A helical tyrosine marks this site on the DUF5783 family protein from Halomicroarcula laminariae, sitting beside the antibody's heavy-chain loops on a mostly helical surface rich in amides and acids. The sequence used may be just one domain of the protein.

Target: MTDFDPEQFEDKYANYFPQLQKAYQQAFEVMNDRYDSELVHAIDQQILNESEPFYDDDQGFYVELPESPVDRLTAIIVDDEKLSTVLEEYVGQIETELHDIFGVER

Starting antibody Fv: VH: EVQLVESGGGLVQPGGSLRLSCAASGFTYKRDAAHWVRQAPGKGLEWVASILIKEGAAYYADSVKGRFTISADTSKNTAYLQMNSLRAEDTAVYYCARMPLGPSLSNYIKYWGQGTLVTVSS VL: DIQMTQSPSSLSASVGDRVTITCRASQSILDSLAWYQQKPGKAPKLLIYSADNLQSGVPSRFSGSRSGTDFTLTISSLQPEDFATYYCQQNFYLPLTFGEGTKVEIK

Backbone model:
Amino acid sequence: MTDFDPEQFEDKYANYFPQLQKAYQQAFEVMNDRYDSELVHAIDQQILNESEPFYDDDQGFYVELPESPVDRLTAIIVDDEKLSTVLEEYVGQIETELHDIFGVER
Amino acid sequence: EVQLVESGGGLVQPGGSLRLSCAASGFTYKRDAAHWVRQAPGKGLEWVASILIKEGAAYYADSVKGRFTISADTSKNTAYLQMNSLRAEDTAVYYCARMPLGPSLSNYIKYWGQGTLVTVSS
Amino acid sequence: DIQMTQSPSSLSASVGDRVTITCRASQSILDSLAWYQQKPGKAPKLLIYSADNLQSGVPSRFSGSRSGTDFTLTISSLQPEDFATYYCQQNFYLPLTFGEGTKVEIK
Repeated sequence: MTDFDPEQFEDKYANYFPQLQKAYQQAFEVMNDRYDSELVHAIDQQILNESEPFYDDDQGFYVELPESPVDRLTAIIVDDEKLSTVLEEYVGQIETELHDIFGVER
Repeated sequence: EVQLVESGGGLVQPGGSLRLSCAASGFTYKRDAAHWVRQAPGKGLEWVASILIKEGAAYYADSVKGRFTISADTSKNTAYLQMNSLRAEDTAVYYCARMPLGPSLSNYIKYWGQGTLVTVSS
Repeated sequence: DIQMTQSPSSLSASVGDRVTITCRASQSILDSLAWYQQKPGKAPKLLIYSADNLQSGVPSRFSGSRSGTDFTLTISSLQPEDFATYYCQQNFYLPLTFGEGTKVEIK
């Protein structure tokens, strides 16, 4: 469990990069066990590669996706509604892992 | 298509200076990092320096701290390595590398330049 | 800094052989390890990312695995174009650190 300082999170890649990587890797493992591996890898490579984790005192940790995230997936053909559902679940898992790793309740 | 082109290598005397440039094209990531990795003749890869381009945070190998400075010019999509007080052991091919900055699994060095040779010799 | 201990430093093999190269991290890096192939006079090429994920366009004869801090690159049936030097590299902490390399030579 990492001591978390919200002020240090403003420079999160300098101060917390290993913890951020751990959160994404743990979320990937959960999603990869639950869904088709080819789909989960494509989401990581084409959508999450430009995602950004944030922290807010009221919301806790949240992940911002790039614009038009569903349209970014070109490596595999999947129904847009299914993709949106899986993506929402994946983002939620990353946010859960961030809260766990940094020891923040929400 | 992403392309990285290094320039600025050459022959220089010990104690001299060189500035390496790494111009990127076709790279559209919101955030990225630039790295310099060198390879002495017949030797393995050695990390030299990294910069988080938007944040400006820079990191250096112990062997080059105080002598080398990494920087970036976002308007030219170019990273630089200023090398001062050069020594014979700095002789190497210097590779520029770029990758998306972020914690996803696939954010590893995917794009390498062709390398530029720096020779430090009397 | 995280030290990456790579072995062997070199090996000789014939076309069709199974080749195994290992890296050990000096502390936990989870799955944050990449494997690169480098041919003489060329820039390194990414083969495997995140310990066991094959980079696009890389032949399926290449595979990676992890057991704790031990990582393995396997070439199931060596081809003539696979004679090269291979490097592991951790991406968990800065500075990025590389293994010393394994030169795979024709027997």

All structures and binding outcomes here are predictions, with no affinity measurements behind them. HC and LC mark the binder's heavy and light chains, each numbered sequentially. Every trial modifies the template, the best design so far, and is compared with it.

## Trial 1: HC 29 and 52

HC Tyr29→Lys + Leu52→Phe alters two loops. In CDR-H1, Tyr29 rests against target Glu50, while Leu52 in CDR-H2 grazes target Tyr13. The variant's predicted grip on the target loosens sharply. The model cannot place the binder with confidence, so there are no new contacts to interpret, and neither change can be singled out.

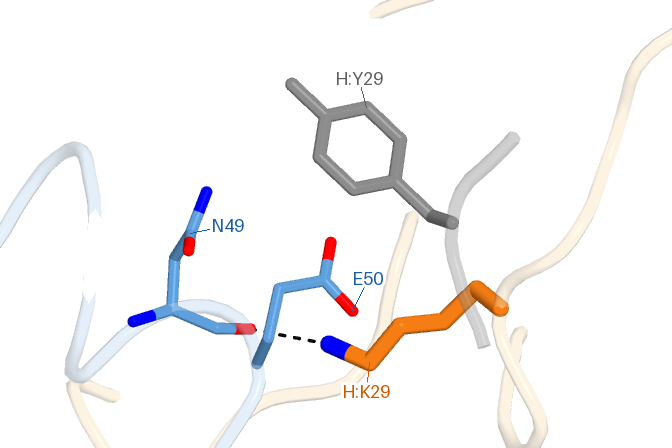
HC Tyr29→Lys near target Asn49 and Glu50, with the old side chain gray, the new one orange and target residues blue. Throughout, dashed lines are the polar contacts of just the one model drawn; some don't hold up in repeat predictions, and the text doesn't count them.

## Trial 2: HC 52

HC Leu52→Ile changes the residue grazing target Tyr13 on its own. The binder is predicted to hold on far more loosely than the template does. It adopts a different pose, with Ile52 against target Phe17. Branching closer to the backbone may disturb how CDR-H2 sits.

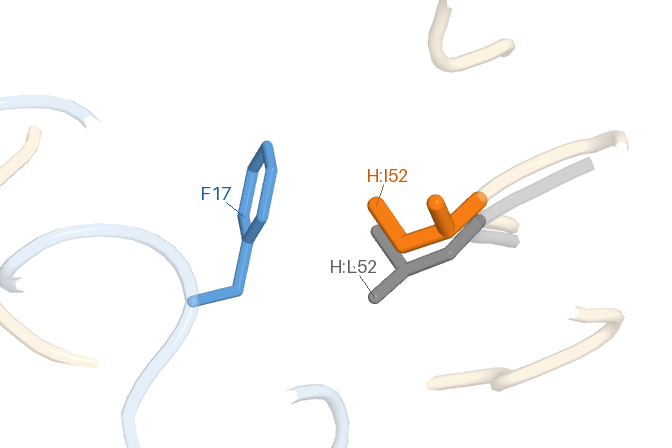
HC Leu52→Ile and target Phe17, with the old binder laid onto the new pose.

## Trial 3: HC 55

HC Glu55→Trp replaces a CDR-H2 acid that just brushes target Tyr13. Predicted binding is preserved, and the template stays. Trp55 lies against Tyr13 in an altered pose, so the aromatic contact may merely offset what the rearrangement costs.

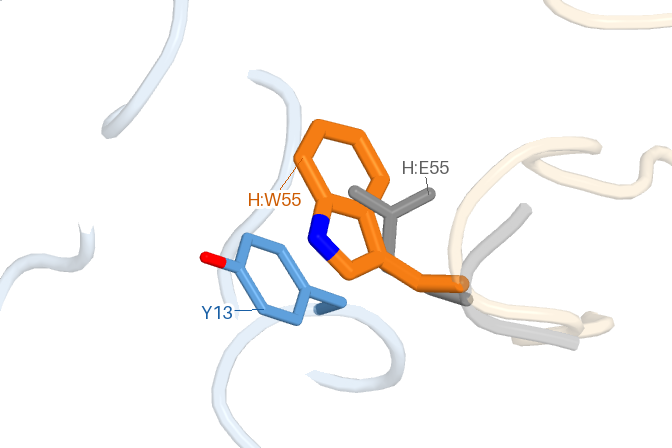
HC Glu55→Trp and target Tyr13, with the old binder laid onto the new pose.

## Trial 4: HC 107

HC Asn107→Lys puts a charge in CDR-H3, where the amide lightly touches target Asn49. The modelled grip loosens. Lys107 only skims target Phe17 and Gln21. Some contacts appear elsewhere, but HC Lys30 loses its backbone hydrogen bond to target Glu50 and LC Leu30 leaves target Lys22. A charge with no partner probably suits this spot poorly.

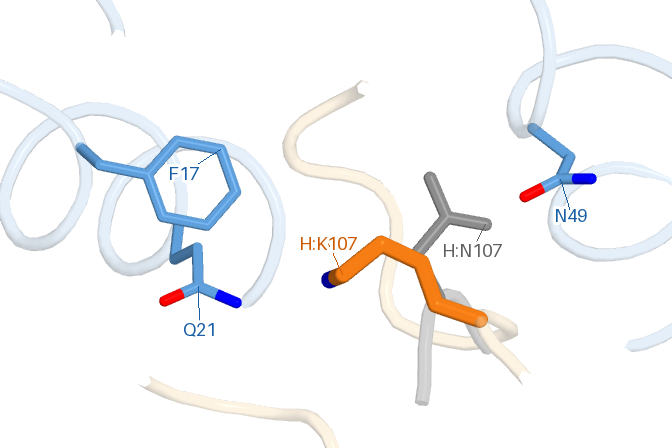
HC Asn107→Lys with target Phe17, Gln21 and Asn49.

## Trial 5: HC 29

HC Tyr29→Trp enlarges the ring that leans on target Glu50. The binder is expected to hold on about as tightly as the template, which is retained. The pose shifts and Trp29 has no lasting contact with the target, suggesting that the ring's contact with Glu50 is dispensable.

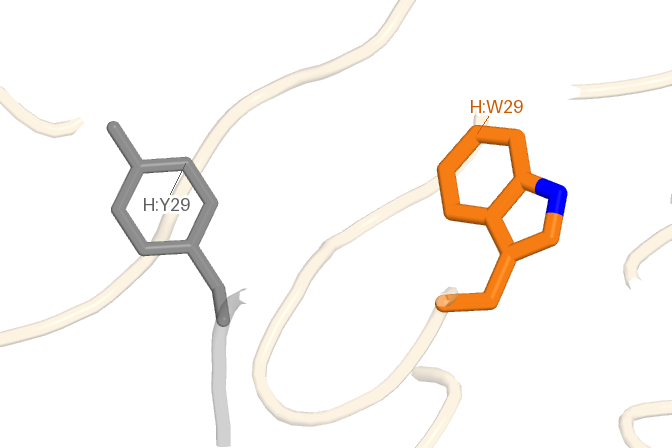
HC Tyr29→Trp, with the old binder laid onto the new pose and no target residue near enough to draw.

## Trial 6: LC 93

LC Tyr93→Arg removes a CDR-L3 ring that sits against target Pro18. Computed binding is maintained, and the template is unchanged. Arg93 makes only glancing contact with the proline, so close packing from this position seems to contribute little.

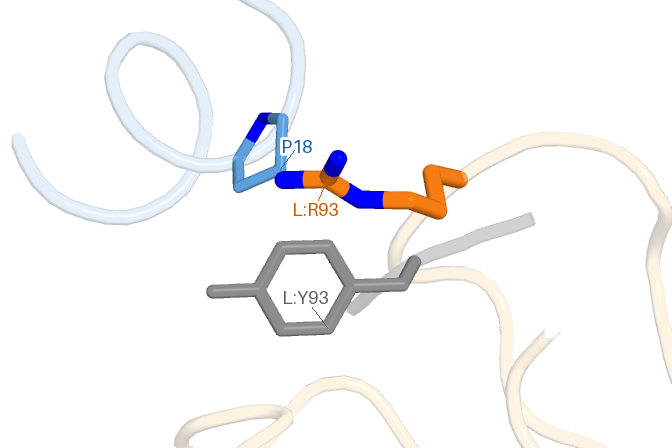
LC Tyr93→Arg beside target Pro18.

## Trial 7: LC 30

LC Leu30→Ser shortens a CDR-L1 side chain that lies along target Lys22. The predicted grip weakens. In a changed pose, Ser30 scarcely reaches target Lys22 and Gln26. A small polar residue probably cannot cover the hydrocarbon stem of the lysine as leucine does.

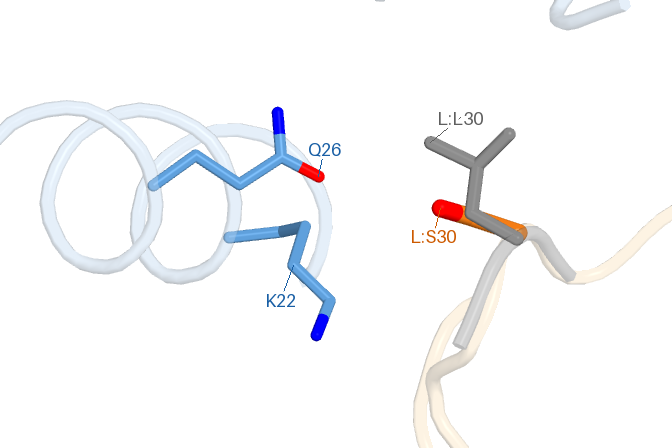
LC Leu30→Ser with target Lys22 and Gln26, the old binder laid onto the new pose.

## Trial 8: HC 52

HC Leu52→Ala trims the side chain at the edge of target Tyr13. The modelled binder holds on more loosely than the template. Like isoleucine, alanine ends up against target Phe17 in a different pose. Since both a smaller residue and an isomer fare worse, leucine's particular shape may help maintain the original arrangement.

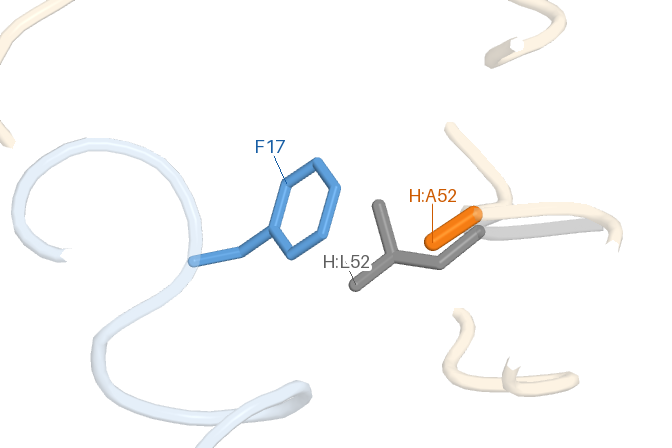
HC Leu52→Ala and target Phe17, with the old binder laid onto the new pose.

## Trial 9: HC 101

HC Leu101→Pro replaces a CDR-H3 residue nestled against target Tyr13. Predicted binding is greatly diminished. The binder repositions, and Pro101 keeps no stable contact with the target. Proline has less reach and restricts the backbone, either of which could spoil the loop's fit.

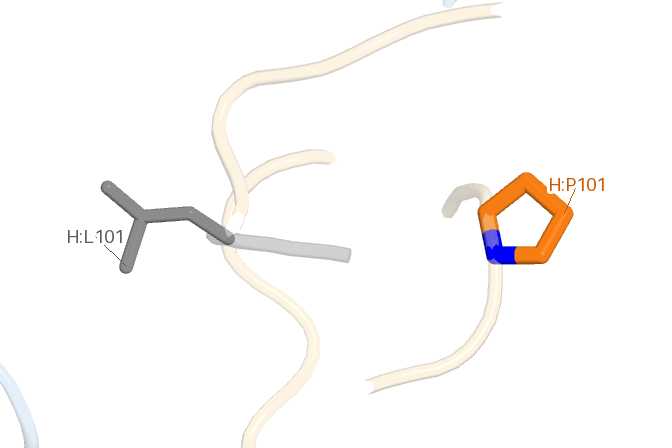
HC Leu101→Pro, with the old binder laid onto the new pose and no target residue near enough to draw.

## Trial 10: HC 101

HC Leu101→Met changes the same neighbor of target Tyr13. The computed grip neither tightens nor loosens, so leucine stays. Met101 settles against target Phe17 in another pose. Taken with proline, this suggests that the position needs a hydrophobic side chain long enough to reach the target's aromatic patch.

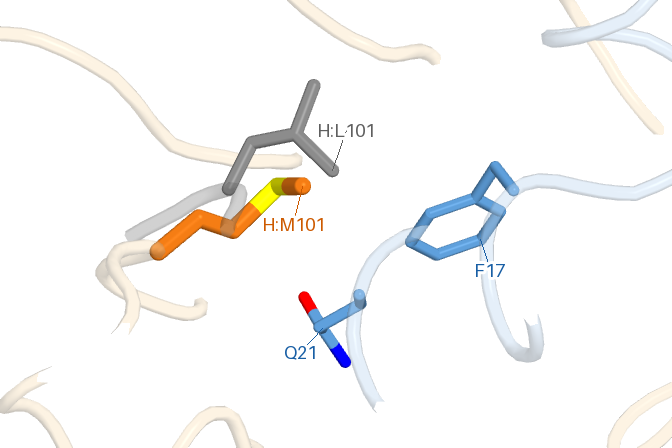
HC Leu101→Met with target Phe17 and Gln21, the old binder laid onto the new pose.

## Trial 11: HC 29

HC Tyr29→Arg exchanges the ring beside target Glu50 for a positive charge. The binder is predicted to hold on less tightly than the template. No salt bridge forms: the pose changes and Arg29 has no consistent target contact. Tryptophan loses contact too without a penalty, so an aromatic ring may matter mainly for supporting CDR-H1.

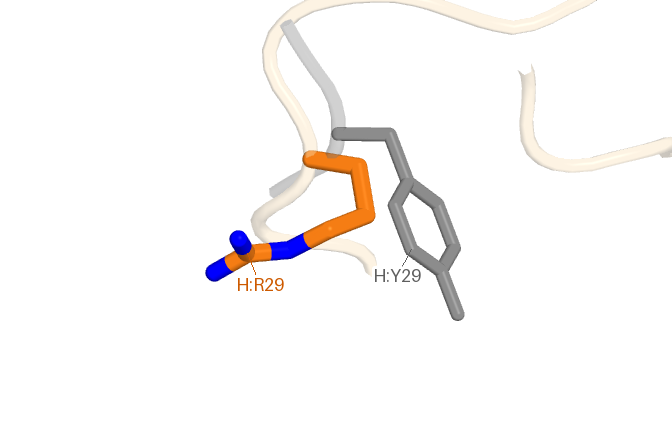
HC Tyr29→Arg, with the old binder laid onto the new pose and no target residue near enough to draw.

## Trial 12: LC 31

LC Asp31→Tyr replaces a CDR-L1 acid that sits close to another acid, target Glu29. Predicted binding is enhanced, and this variant becomes the template. Tyr31 lies against Glu29 and hydrogen-bonds to it, also making a backbone hydrogen bond with target Gln25. Trading repulsion for favorable contact is the likely benefit.

Elsewhere, LC Ser32 gains a hydrogen bond to target Gln21, and HC Leu52 and Pro103 meet target Ala14 and Tyr13, respectively. HC Pro103 leaves Gln21, and HC Tyr29 and Lys30 lose their contacts with target Glu50.

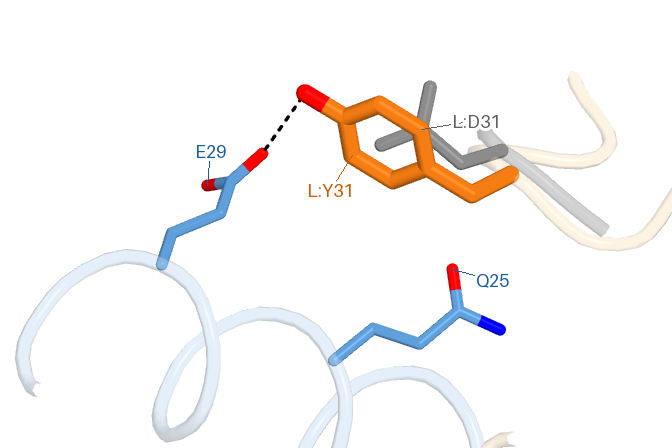
LC Asp31→Tyr with target Gln25 and Glu29.

## Trial 13: HC 107

HC Asn107→Asp charges a side chain that, in the new template, rests on target Phe17. The predicted grip loosens substantially. Asp107 leaves the ring and just brushes target Asn49, while LC Phe92 loses a backbone hydrogen bond to target Gln21. With lysine also faring worse, the position seems to prefer a neutral amide to either charge.

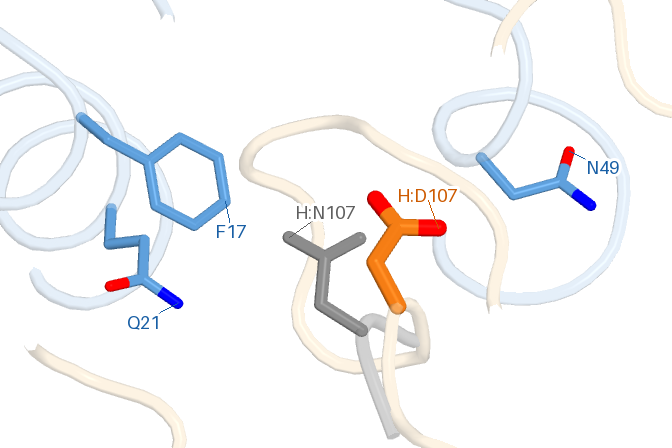
HC Asn107→Asp with target Phe17, Gln21 and Asn49.

## Trial 14: HC 100 and 106

HC Pro100→Arg + Ser106→Asp changes both sides of CDR-H3. Pro100 has no regular target contact, and Ser106 now only skims target Asp44, Gln45 and Asn49. The binder is predicted to hold on more tightly than the template, and both changes are carried forward.

Arg100 forms a salt bridge with target Glu50 and leans on Asn49, while Asp106 touches and hydrogen-bonds to that same asparagine. HC Asn107 gains a hydrogen bond to target Gln21, although LC Tyr31 no longer lies against target Glu29. The new polar network plausibly explains the gain, but the share of each change is unknown.

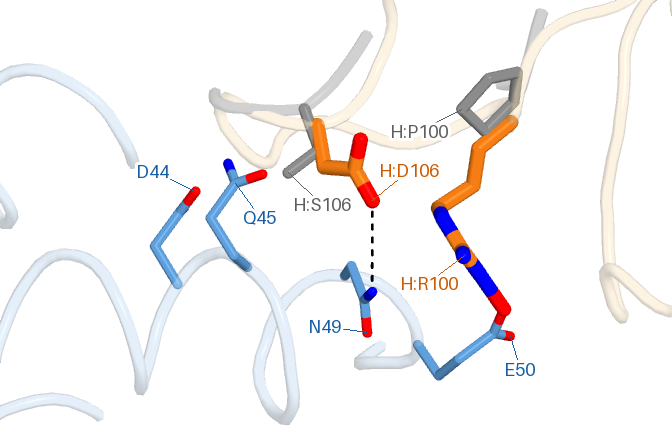
HC Pro100→Arg + Ser106→Asp with target Asp44, Gln45, Asn49 and Glu50.

## Trial 15: HC 105

HC Leu105→Phe enlarges a CDR-H3 residue that contacts target Phe28 and Asp44 and makes a backbone hydrogen bond with the latter. Modelled binding is sharply diminished. Phe105 additionally reaches target Tyr24 and Gln25, but the backbone bond disappears. HC Asp106 leaves target Asn49 and sits near the like charge of Asp44, and HC Asn107 loses its bond to target Gln21. The ring probably displaces the loop, costing more than the extra packing returns.

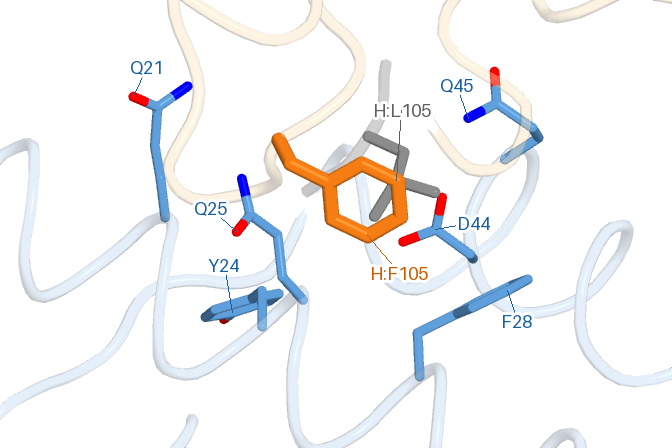
HC Leu105→Phe with target Gln21, Tyr24, Gln25, Phe28, Asp44 and Gln45.

## Trial 16: HC 102

HC Gly102→Thr adds a side chain where CDR-H3 passes lightly over target Tyr13 and Phe17. The computed grip tightens, making this the template. Thr102 fits against target Asn49 and hydrogen-bonds to its backbone. HC Lys30 regains its backbone bond to target Glu50, and HC Glu55 and Ser104 meet target Tyr13 and Tyr24, respectively, though HC Pro103 leaves target Pro53. Threonine likely fills spare room with a polar anchor and may also steady the loop.

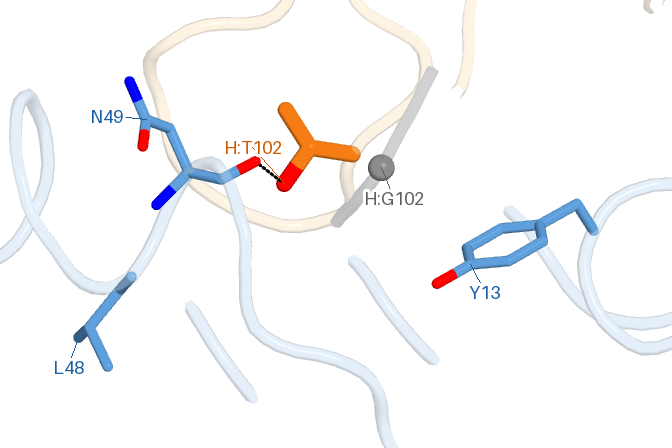
HC Gly102→Thr with target Tyr13, Leu48 and Asn49.

## Trial 17: LC 30

LC Leu30→Phe enlarges the side chain now lying on target Lys22 and Gln25. The binder is expected to hold on about as tightly as the template, so leucine stays. Phe30 keeps both contacts and extends to target Gln26. Considered alongside serine, this suggests that hydrophobic cover matters here but that leucine supplies enough.

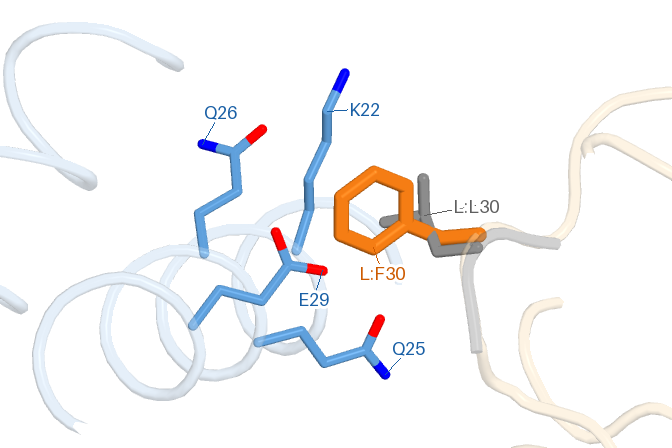
LC Leu30→Phe with target Lys22, Gln25, Gln26 and Glu29.

## The resulting design

The best design is the template from trial 16, carrying LC Asp31→Tyr + HC Pro100→Arg + HC Ser106→Asp + HC Gly102→Thr. It is predicted to bind far better than the starting antibody, with a confidently modelled interface.

Final sequence: VH: EVQLVESGGGLVQPGGSLRLSCAASGFTYKRDAAHWVRQAPGKGLEWVASILIKEGAAYYADSVKGRFTISADTSKNTAYLQMNSLRAEDTAVYYCARMRLTPSLDNYIKYWGQGTLVTVSS VL: DIQMTQSPSSLSASVGDRVTITCRASQSILYSLAWYQQKPGKAPKLLIYSADNLQSGVPSRFSGSRSGTDFTLTISSLQPEDFATYYCQQNFYLPLTFGEGTKVEIK

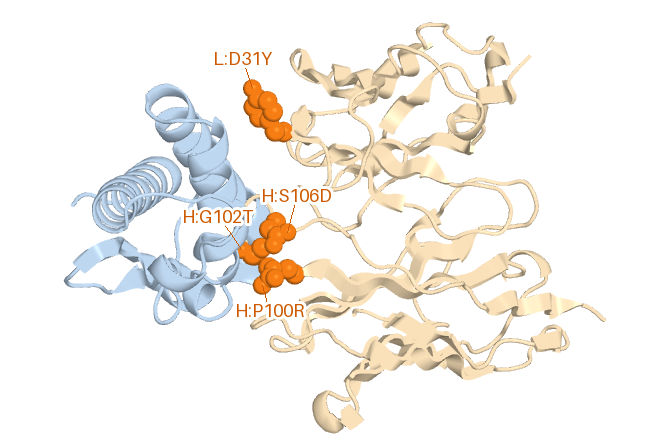
The whole final complex, with the target pale blue, the binder pale orange and side chains that differ from the start as orange spheres.

## What the target wants

The predictions favor a CDR-H3 that combines fitted hydrophobic residues with polar anchors. HC Leu101, for which methionine can substitute, covers target Tyr13 and Phe17. HC Pro103 meets target Tyr13, Leu20 and Tyr24, and HC Leu105 sits by target Phe28 while keeping its backbone bond to target Asp44. Around target Asn49 and Glu50, the models favor threonine at HC 102 and the jointly tested Arg100 and Asp106. HC 107 does best as neutral asparagine, which bonds to target Gln21.

The light chain follows the target helix from Pro18 to Glu29, hydrogen-bonding to Gln21 and Gln25. Here the predictions favor a sizeable hydrophobic residue at LC 30 and tyrosine in place of the acid at LC 31. They also favor keeping leucine at HC 52 and an aromatic ring at HC 29, whereas HC 55 and LC 93 tolerate the replacements tried.

The models argue against an acid facing target Glu29, either charge at HC 107, proline at HC 101, serine at LC 30, and a ring at HC 105, where added packing comes at the expense of the loop's hydrogen bonds.